# Side-chain substitutions in a minibinder against an Abi family protein

The starting design is a helical minibinder of 94 residues, modelled against an Abi family protein from Bacillota. The target sequence may represent a single domain. All structures and changes in binding described here are computational predictions, unconfirmed by measurement.

Target sequence: MYRTIKPKLSTKEQIEHLEKKGVKFVLISREEATDYLTKHNNYFKLTAYRKNFQKHPAGKFKGQYIGLDFQMLKDLAIIDMRLR

Starting design: GLETLEELIKENPAIRRFLVVALSEVPKMDKEDKKQWKNLLVKQFEKVIKIFEKKKKQRPSKSIERLIELLKIAREEIANATPEEVIKLLKKVL

In silico complex, binder last:
Amino acid sequence: MYRTIKPKLSTKEQIEHLEKKGVKFVLISREEATDYLTKHNNYFKLTAYRKNFQKHPAGKFKGQYIGLDFQMLKDLAIIDMRLR
Amino acid sequence: GLETLEELIKENPAIRRFLVVALSEVPKMDKEDKKQWKNLLVKQFEKVIKIFEKKKKQRPSKSIERLIELLKIAREEIANATPEEVIKLLKKVL
Repeated sequence: MYRTIKPKLSTKEQIEHLEKKGVKFVLISREEATDYLTKHNNYFKLTAYRKNFQKHPAGKFKGQYIGLDFQMLKDLAIIDMRLR
Repeated sequence: GLETLEELIKENPAIRRFLVVALSEVPKMDKEDKKQWKNLLVKQFEKVIKIFEKKKKQRPSKSIERLIELLKIAREEIANATPEEVIKLLKKVL
């Protein structure tokens, strides 16, 4: 019995998907984020951390996350590991 | 005022980085945007507290208890401050 295997996004596609979902690359470049994802292969875990960020509910910034940069996703993964 | 928030920034690089990005968004904001922004900071701290409360149940430690305590105090400091007071502190320490 075999499970359906989801197609794996390339690291470039992972970065593009994160940008589409509202993740910024102000503190860490897309290239650096690509290297991180390649090394750690943890895209699905990192993208899930977006749910932990607040979004502007109205006005000019509606739908944008407060303070969400790829660096924050990486920081949350580091904090999670340290508290284990 | 915001002494515990300042302590958290010094001791926690992840909190510092989050606030750097959050502060970078402020120059584009009017008065109402800044009120919403500050309220979202409070809510963000609430979420982080809940995440660490859950992790504490799984693996109690004095360090996680202290972090939660500081986060709760800082949340209240932000809630009780005006948006301008928070921005002023962040511009000073970041």

The binder sits on the target mainly through its second and third helices. On helix 2, Arg17 and Glu25 form salt bridges with target Asp75 and Lys24, respectively. Helix 3 follows a target loop that includes Gln54, His56, Phe61 and Ile66, then reaches target Ile79 and Leu83 on a helix.

Each design is compared with the reference, meaning the best design so far, initially the starting one.

## Tryptophan 37 to valine

The binder with valine at position 37 is predicted to be a far weaker hit than the reference. Trp37, on helix 3, rests against target Ile66, whereas the variant cannot be placed reliably. Valine is probably too short to fill the space the indole ring leaves.

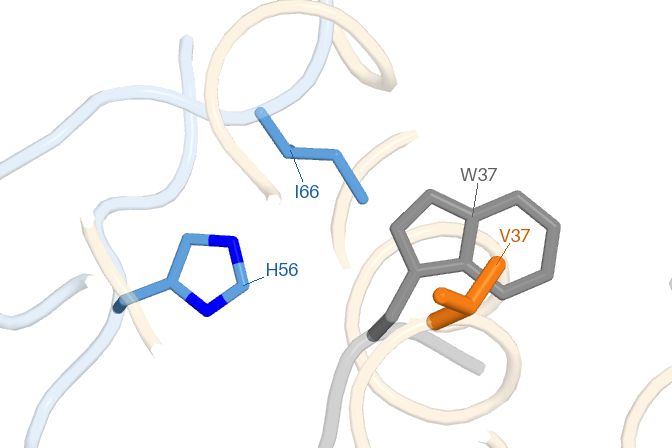
Tryptophan 37 to valine, overlaid on the reference pose, with the old side chain gray, the new one orange, and target His56 and Ile66 blue. The close-ups each come from a single predicted structure, whose polar contacts are dashed; the description keeps to bonds found in a majority of the models.

## Methionine 29 to asparagine

This substitution is predicted to reduce affinity sharply. Met29, in the loop between helices 2 and 3, lies against target Phe61. With asparagine no convincing complex emerges, suggesting that a short polar amide is a poor partner for the aromatic ring.

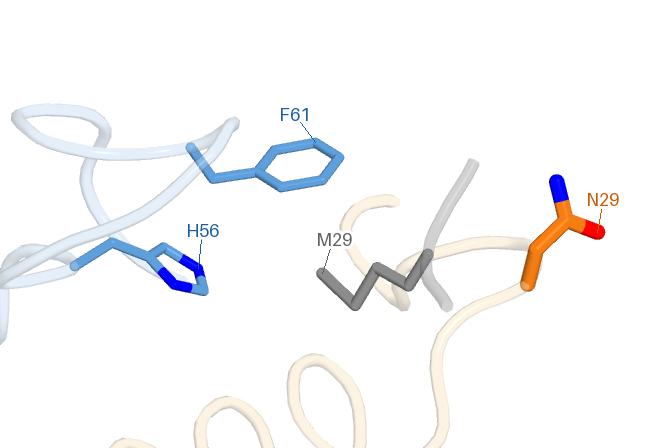
Methionine 29 to asparagine, overlaid on the reference pose near target His56 and Phe61.

## Glutamine 44 to isoleucine

Modelled target engagement is reduced with isoleucine here. Gln44, on helix 3, hydrogen-bonds to the backbone of target Asn52 and Gln54 and touches Phe53. Isoleucine only leans on target Gln54. Its hydrocarbon side chain cannot form hydrogen bonds, a likely cost that a new salt bridge from binder Asp33 to target Lys60 apparently does not repay.

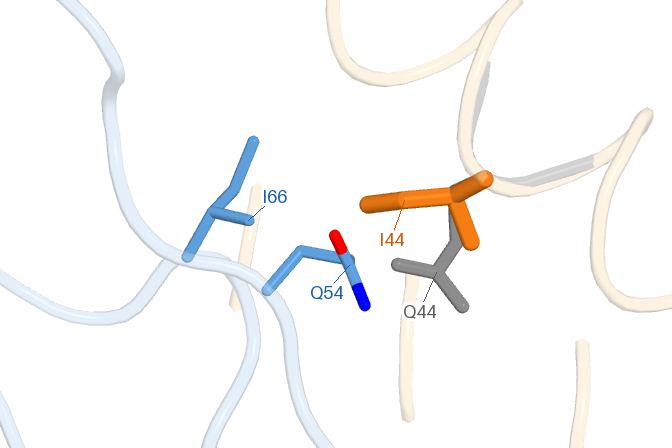
Glutamine 44 to isoleucine near target Gln54 and Ile66, with the earlier binder overlaid on the new pose.

## Glutamate 25 to tyrosine

The tyrosine variant is computed to be a far worse binder than the reference. Glu25, on helix 2, pairs with target Lys24 and hydrogen-bonds to the backbone of target Gly67. Tyrosine removes the charge and adds bulk, either of which could explain why the binder's placement becomes uncertain.

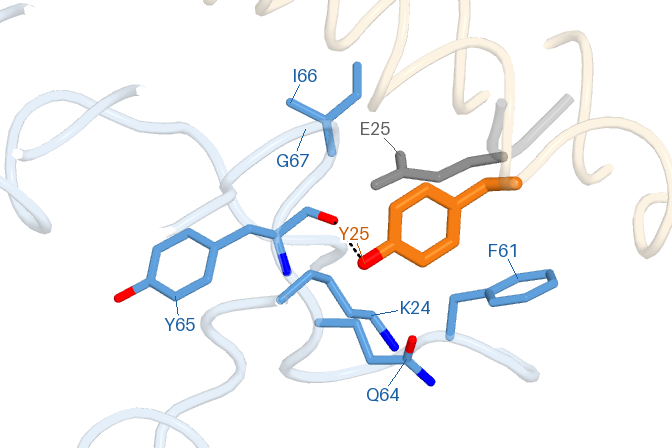
Glutamate 25 to tyrosine, with target Lys24, Phe61, Ile66 and Gly67.

## Methionine 29 to glutamine

If the binder acquires glutamine in this loop, the complex is expected to be much less stable. No dependable arrangement is found. Glutamine is close to methionine in length, so the contact with target Phe61 seems to need nonpolar character as well as reach.

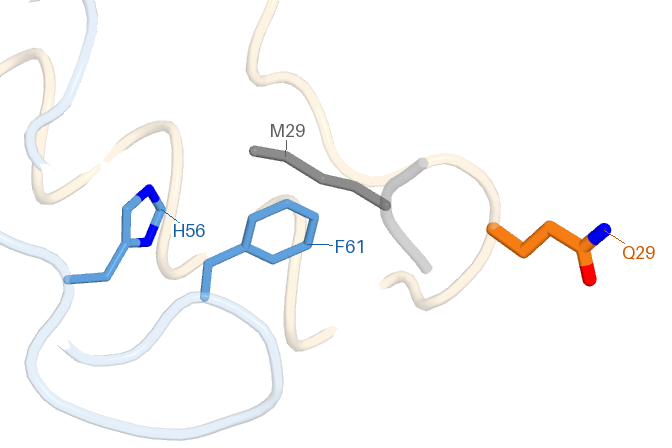
Methionine 29 to glutamine, overlaid on the reference pose near target His56 and Phe61.

## Glutamate 25 to phenylalanine

Phenylalanine at position 25 gives a far weaker predicted hit. As with tyrosine, the binding mode is unresolved, so the hydroxyl is unlikely to be the problem. Neither ring can reproduce the carboxylate's interactions with target Lys24 and Gly67.

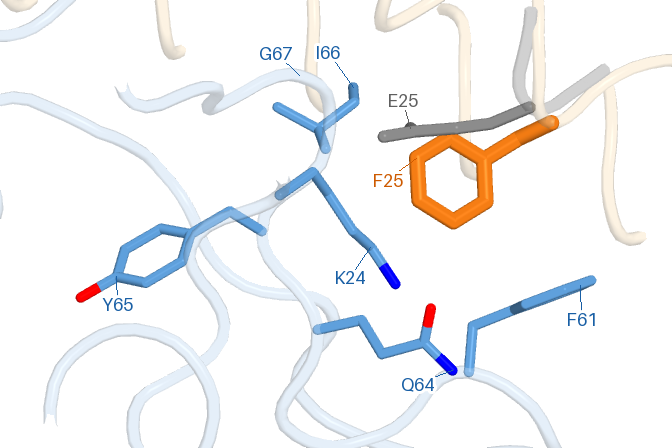
Glutamate 25 to phenylalanine, with target Lys24, Phe61, Ile66 and Gly67.

## Leucine 40 to asparagine

Asparagine here is predicted to lower affinity greatly. Leu40, on helix 3, nestles against the target loop from Gln54 to Pro57 and against Ile66. The variant has no trustworthy docked position, plausibly because a polar amide cannot replace that hydrophobic packing.

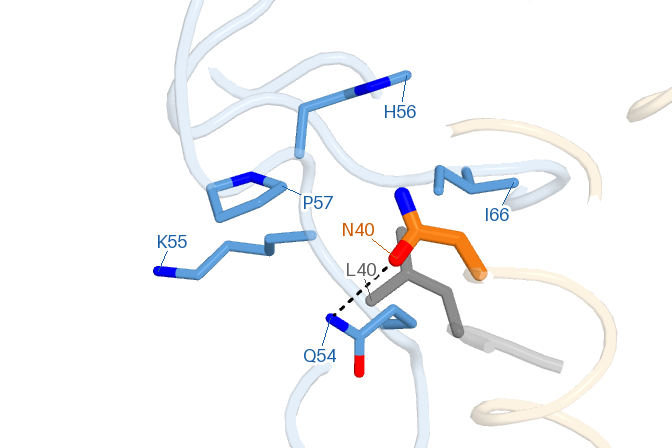
Leucine 40 to asparagine, with target Gln54 through Pro57 and Ile66.

## Leucine 40 to tyrosine

With tyrosine at this position, computed engagement falls far below the reference. Again the complex cannot be modelled with confidence. Tyrosine offers ample nonpolar surface, but its long, rigid ring may not fit where leucine meets target Pro57 and Ile66.

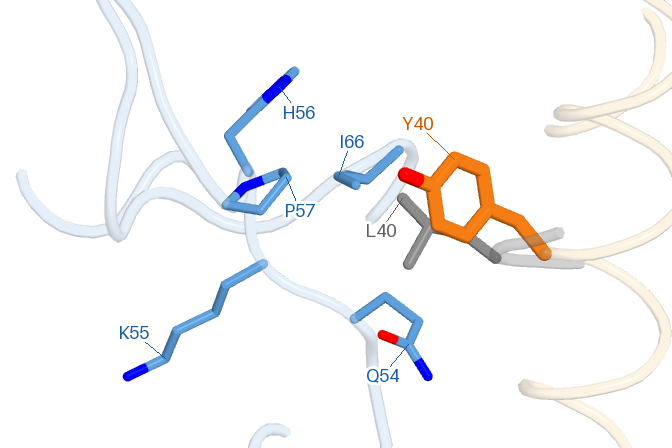
Leucine 40 to tyrosine, with target Gln54 through Pro57 and Ile66.

## Leucine 40 to lysine

The lysine variant is predicted to be a much worse binder. Leucine's seat on the target loop gives way to an uncertain arrangement. Lysine is flexible, but partly burying its charge there would probably be costly.

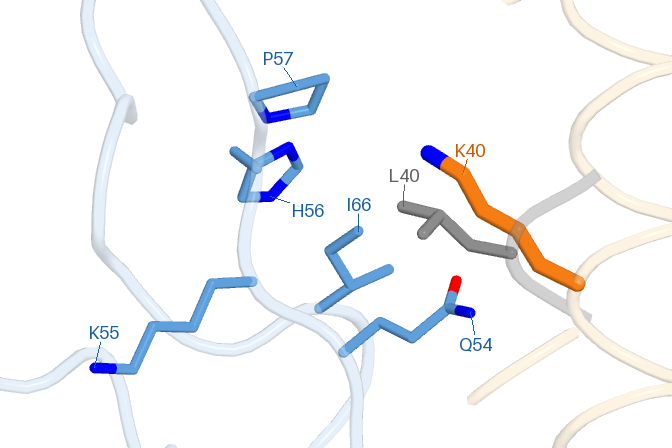
Leucine 40 to lysine, with target Gln54 through Pro57 and Ile66.

## Aspartate 33 to tyrosine

With this substitution, the complex is expected to be about as stable as before. Asp33, on helix 3, touches target Phe61. Tyrosine keeps that contact and adds packing and a hydrogen bond with target His56. However, binder Gln36 loses its hydrogen bonds to target His56 and Ala58, so the changes may cancel. The reference keeps aspartate.

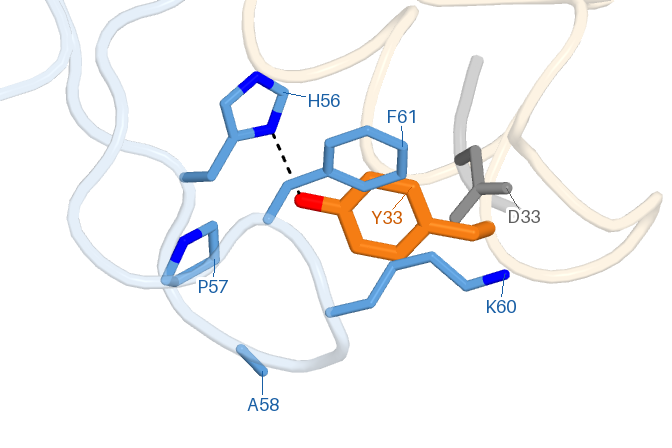
Aspartate 33 to tyrosine, with target His56, Ala58, Lys60 and Phe61.

## Alanine 14 to phenylalanine

The binder with phenylalanine at position 14 is predicted to be a stronger hit. Ala14, on helix 2, touches target Asp75 and Ile79, while the ring spreads over Met72, Asp75 and Leu76 of the same target helix. Covering more hydrophobic surface probably helps, although contacts also shift elsewhere, with binder Glu25 gaining a hydrogen bond to target His56. This design becomes the reference, and Phe14 is carried forward.

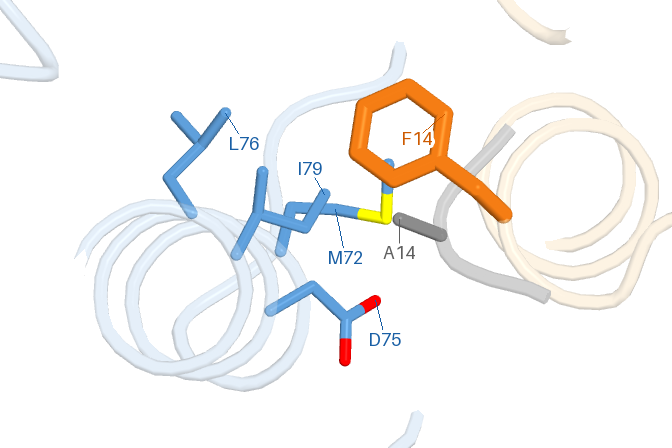
Alanine 14 to phenylalanine, with target Met72, Asp75, Leu76 and Ile79.

## Glutamine 44 to aspartate

Aspartate at position 44 is predicted to roughly preserve affinity. In the current reference, Gln44 hydrogen-bonds to the backbone of target Gln54 and Ile66. Aspartate gives up Ile66 but retains the Gln54 bond and contact with target Phe53. Isoleucine keeps neither, which suggests that these interactions matter. Glutamine stays.

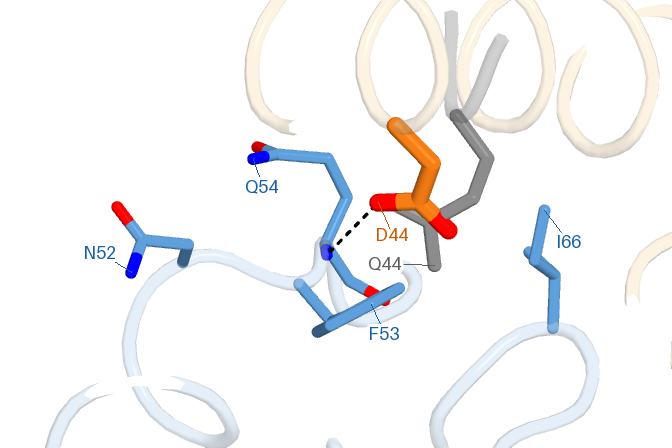
Glutamine 44 to aspartate, with target Asn52, Phe53, Gln54 and Ile66.

## Arginine 17 to valine

Modelled engagement drops steeply with valine here. Arg17 extends from helix 2 to touch target Leu27 and form a salt bridge with target Asp75. Valine has neither the length nor the charge, which may be why no reliable binding mode appears.

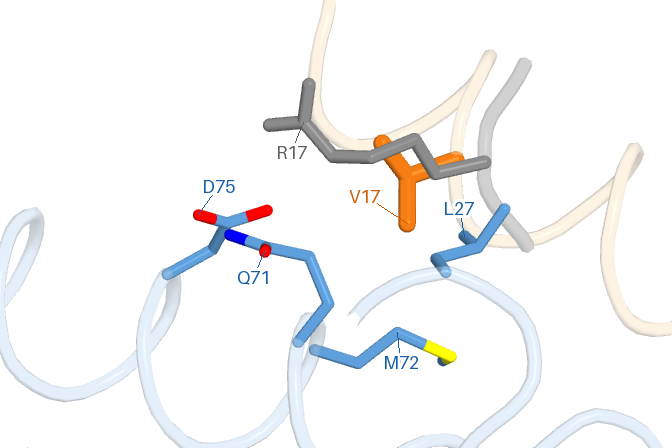
Arginine 17 to valine, with target Leu27, Gln71, Met72 and Asp75.

## Tryptophan 37 to tyrosine

This variant is computed to be a worse binder than the reference. Tyrosine only grazes target Ile66, where tryptophan makes firm contact. Unlike valine, it still yields a defined complex, so a smaller aromatic ring seems to do part of the indole's job.

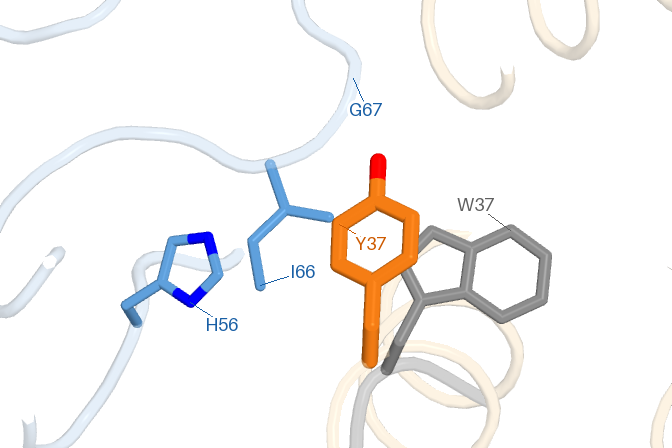
Tryptophan 37 to tyrosine, with target His56, Ile66 and Gly67.

## Alanine 22 to leucine

If the binder takes leucine at position 22, the complex is expected to be far less stable. Ala22, on helix 2, just brushes target Ile66 and Gly67. Leucine presses against both, but binder Glu25 loses its hydrogen bond to target His56 while gaining one to Gly67, and binder Phe18 leaves Gly67. The added bulk may disturb its neighbours, though these shifts do not fully explain so large a loss.

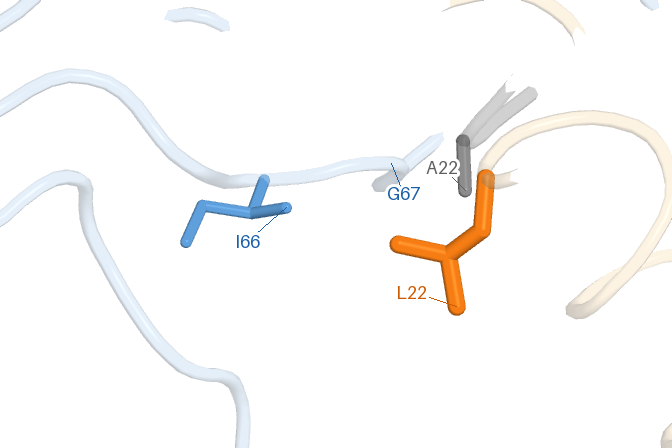
Alanine 22 to leucine, with target Ile66 and Gly67.

## Lysine 47 to serine

Serine at position 47 makes a weaker predicted hit. In the reference, Lys47 on helix 3 lies along target Phe53 and Gln54 and hydrogen-bonds to the latter. Serine bonds to target Gln54 and the Asn52 backbone but loses the packing, suggesting that lysine's long aliphatic stem is useful.

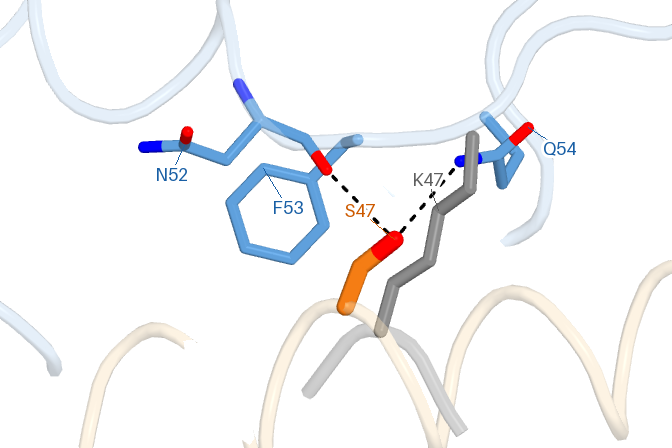
Lysine 47 to serine, with target Asn52, Phe53 and Gln54.

## Lysine 28 to proline

This substitution is predicted to cut affinity severely. Lys28, at the end of helix 2, rests on target Lys60 and Phe61. Proline makes no lasting target contact, and neighbouring binder Met29 also loses Phe61. Proline lacks a backbone amide hydrogen and restricts the chain, so it may distort this turn.

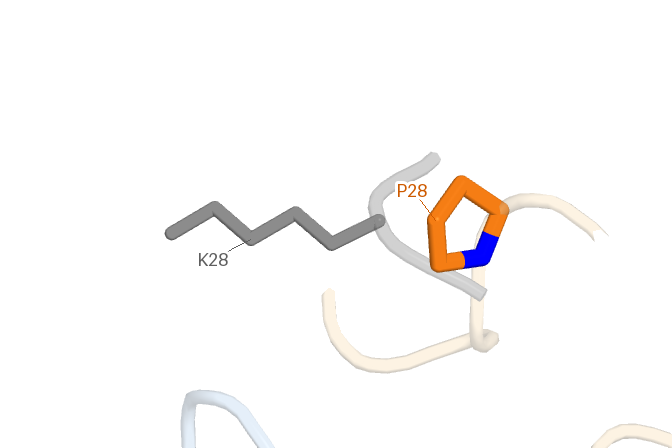
Lysine 28 to proline, with the earlier binder overlaid on the new pose.

## Valine 20 to lysine

Computed engagement improves with lysine at position 20. Both side chains reach from helix 2 to target Leu27, so the direct contact does not explain the gain. A subtle reseating may contribute: binder Phe14 now touches target Ile79, and binder Arg17 meets target Gln71 and Met72, although some other contacts are lost. This design, carrying Phe14 and Lys20, becomes the reference.

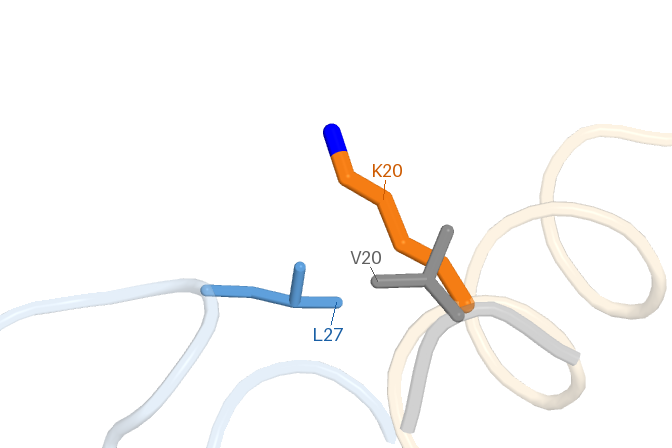
Valine 20 to lysine, with target Leu27.

## Glutamine 36 to glutamate

The glutamate variant is predicted to bind about as well as the reference. Gln36, on helix 3, hydrogen-bonds to target His56 and the Ala58 backbone. The similarly shaped glutamate keeps the His56 bond and contact with target Pro57, and losing the Ala58 bond appears to cost little. Glutamine is retained.

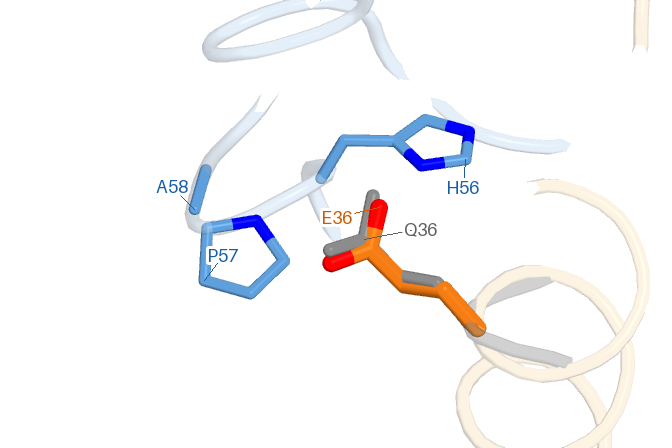
Glutamine 36 to glutamate, with target His56, Pro57 and Ala58.

## The resulting design

The best design in the series combines alanine 14 to phenylalanine with valine 20 to lysine. It is predicted to bind far better than the starting design, and its interface is modelled with confidence.

Final sequence: GLETLEELIKENPFIRRFLKVALSEVPKMDKEDKKQWKNLLVKQFEKVIKIFEKKKKQRPSKSIERLIELLKIAREEIANATPEEVIKLLKKVL

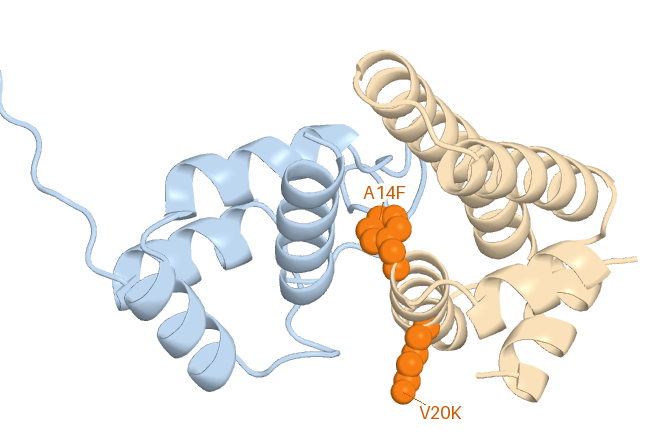
The whole complex, with the target pale blue, the binder pale orange, and binder Phe14 and Lys20 as orange spheres.

## What this target wants from a binder

Along the target helix from Gln71 to Ile79, the predictions favor a large hydrophobic side chain at binder position 14, phenylalanine over alanine, and arginine at 17 to pair with target Asp75. Nearby, they prefer lysine to valine at binder position 20, for reasons that remain unclear.

Against the target's long loop, they favor well-fitted nonpolar binder residues: Met29 on target Phe61, Trp37 on target Ile66, and Leu40 beside target Pro57. Binder Glu25 supplies a negative charge for target Lys24, and binder Lys47 a long stem for packing. Position 44 suits a side chain that can hydrogen-bond to the target backbone, either glutamine or aspartate. There is also some latitude at 33 and 36, where tyrosine and glutamate, respectively, change little.

On the binder, the predictions argue against shrinking residues 17, 37 or 47, placing aromatic rings at 25, making 29 or 40 polar, and putting isoleucine at 44, leucine at 22 or proline at 28. They also counsel judging each added contact alongside whatever its neighbours lose.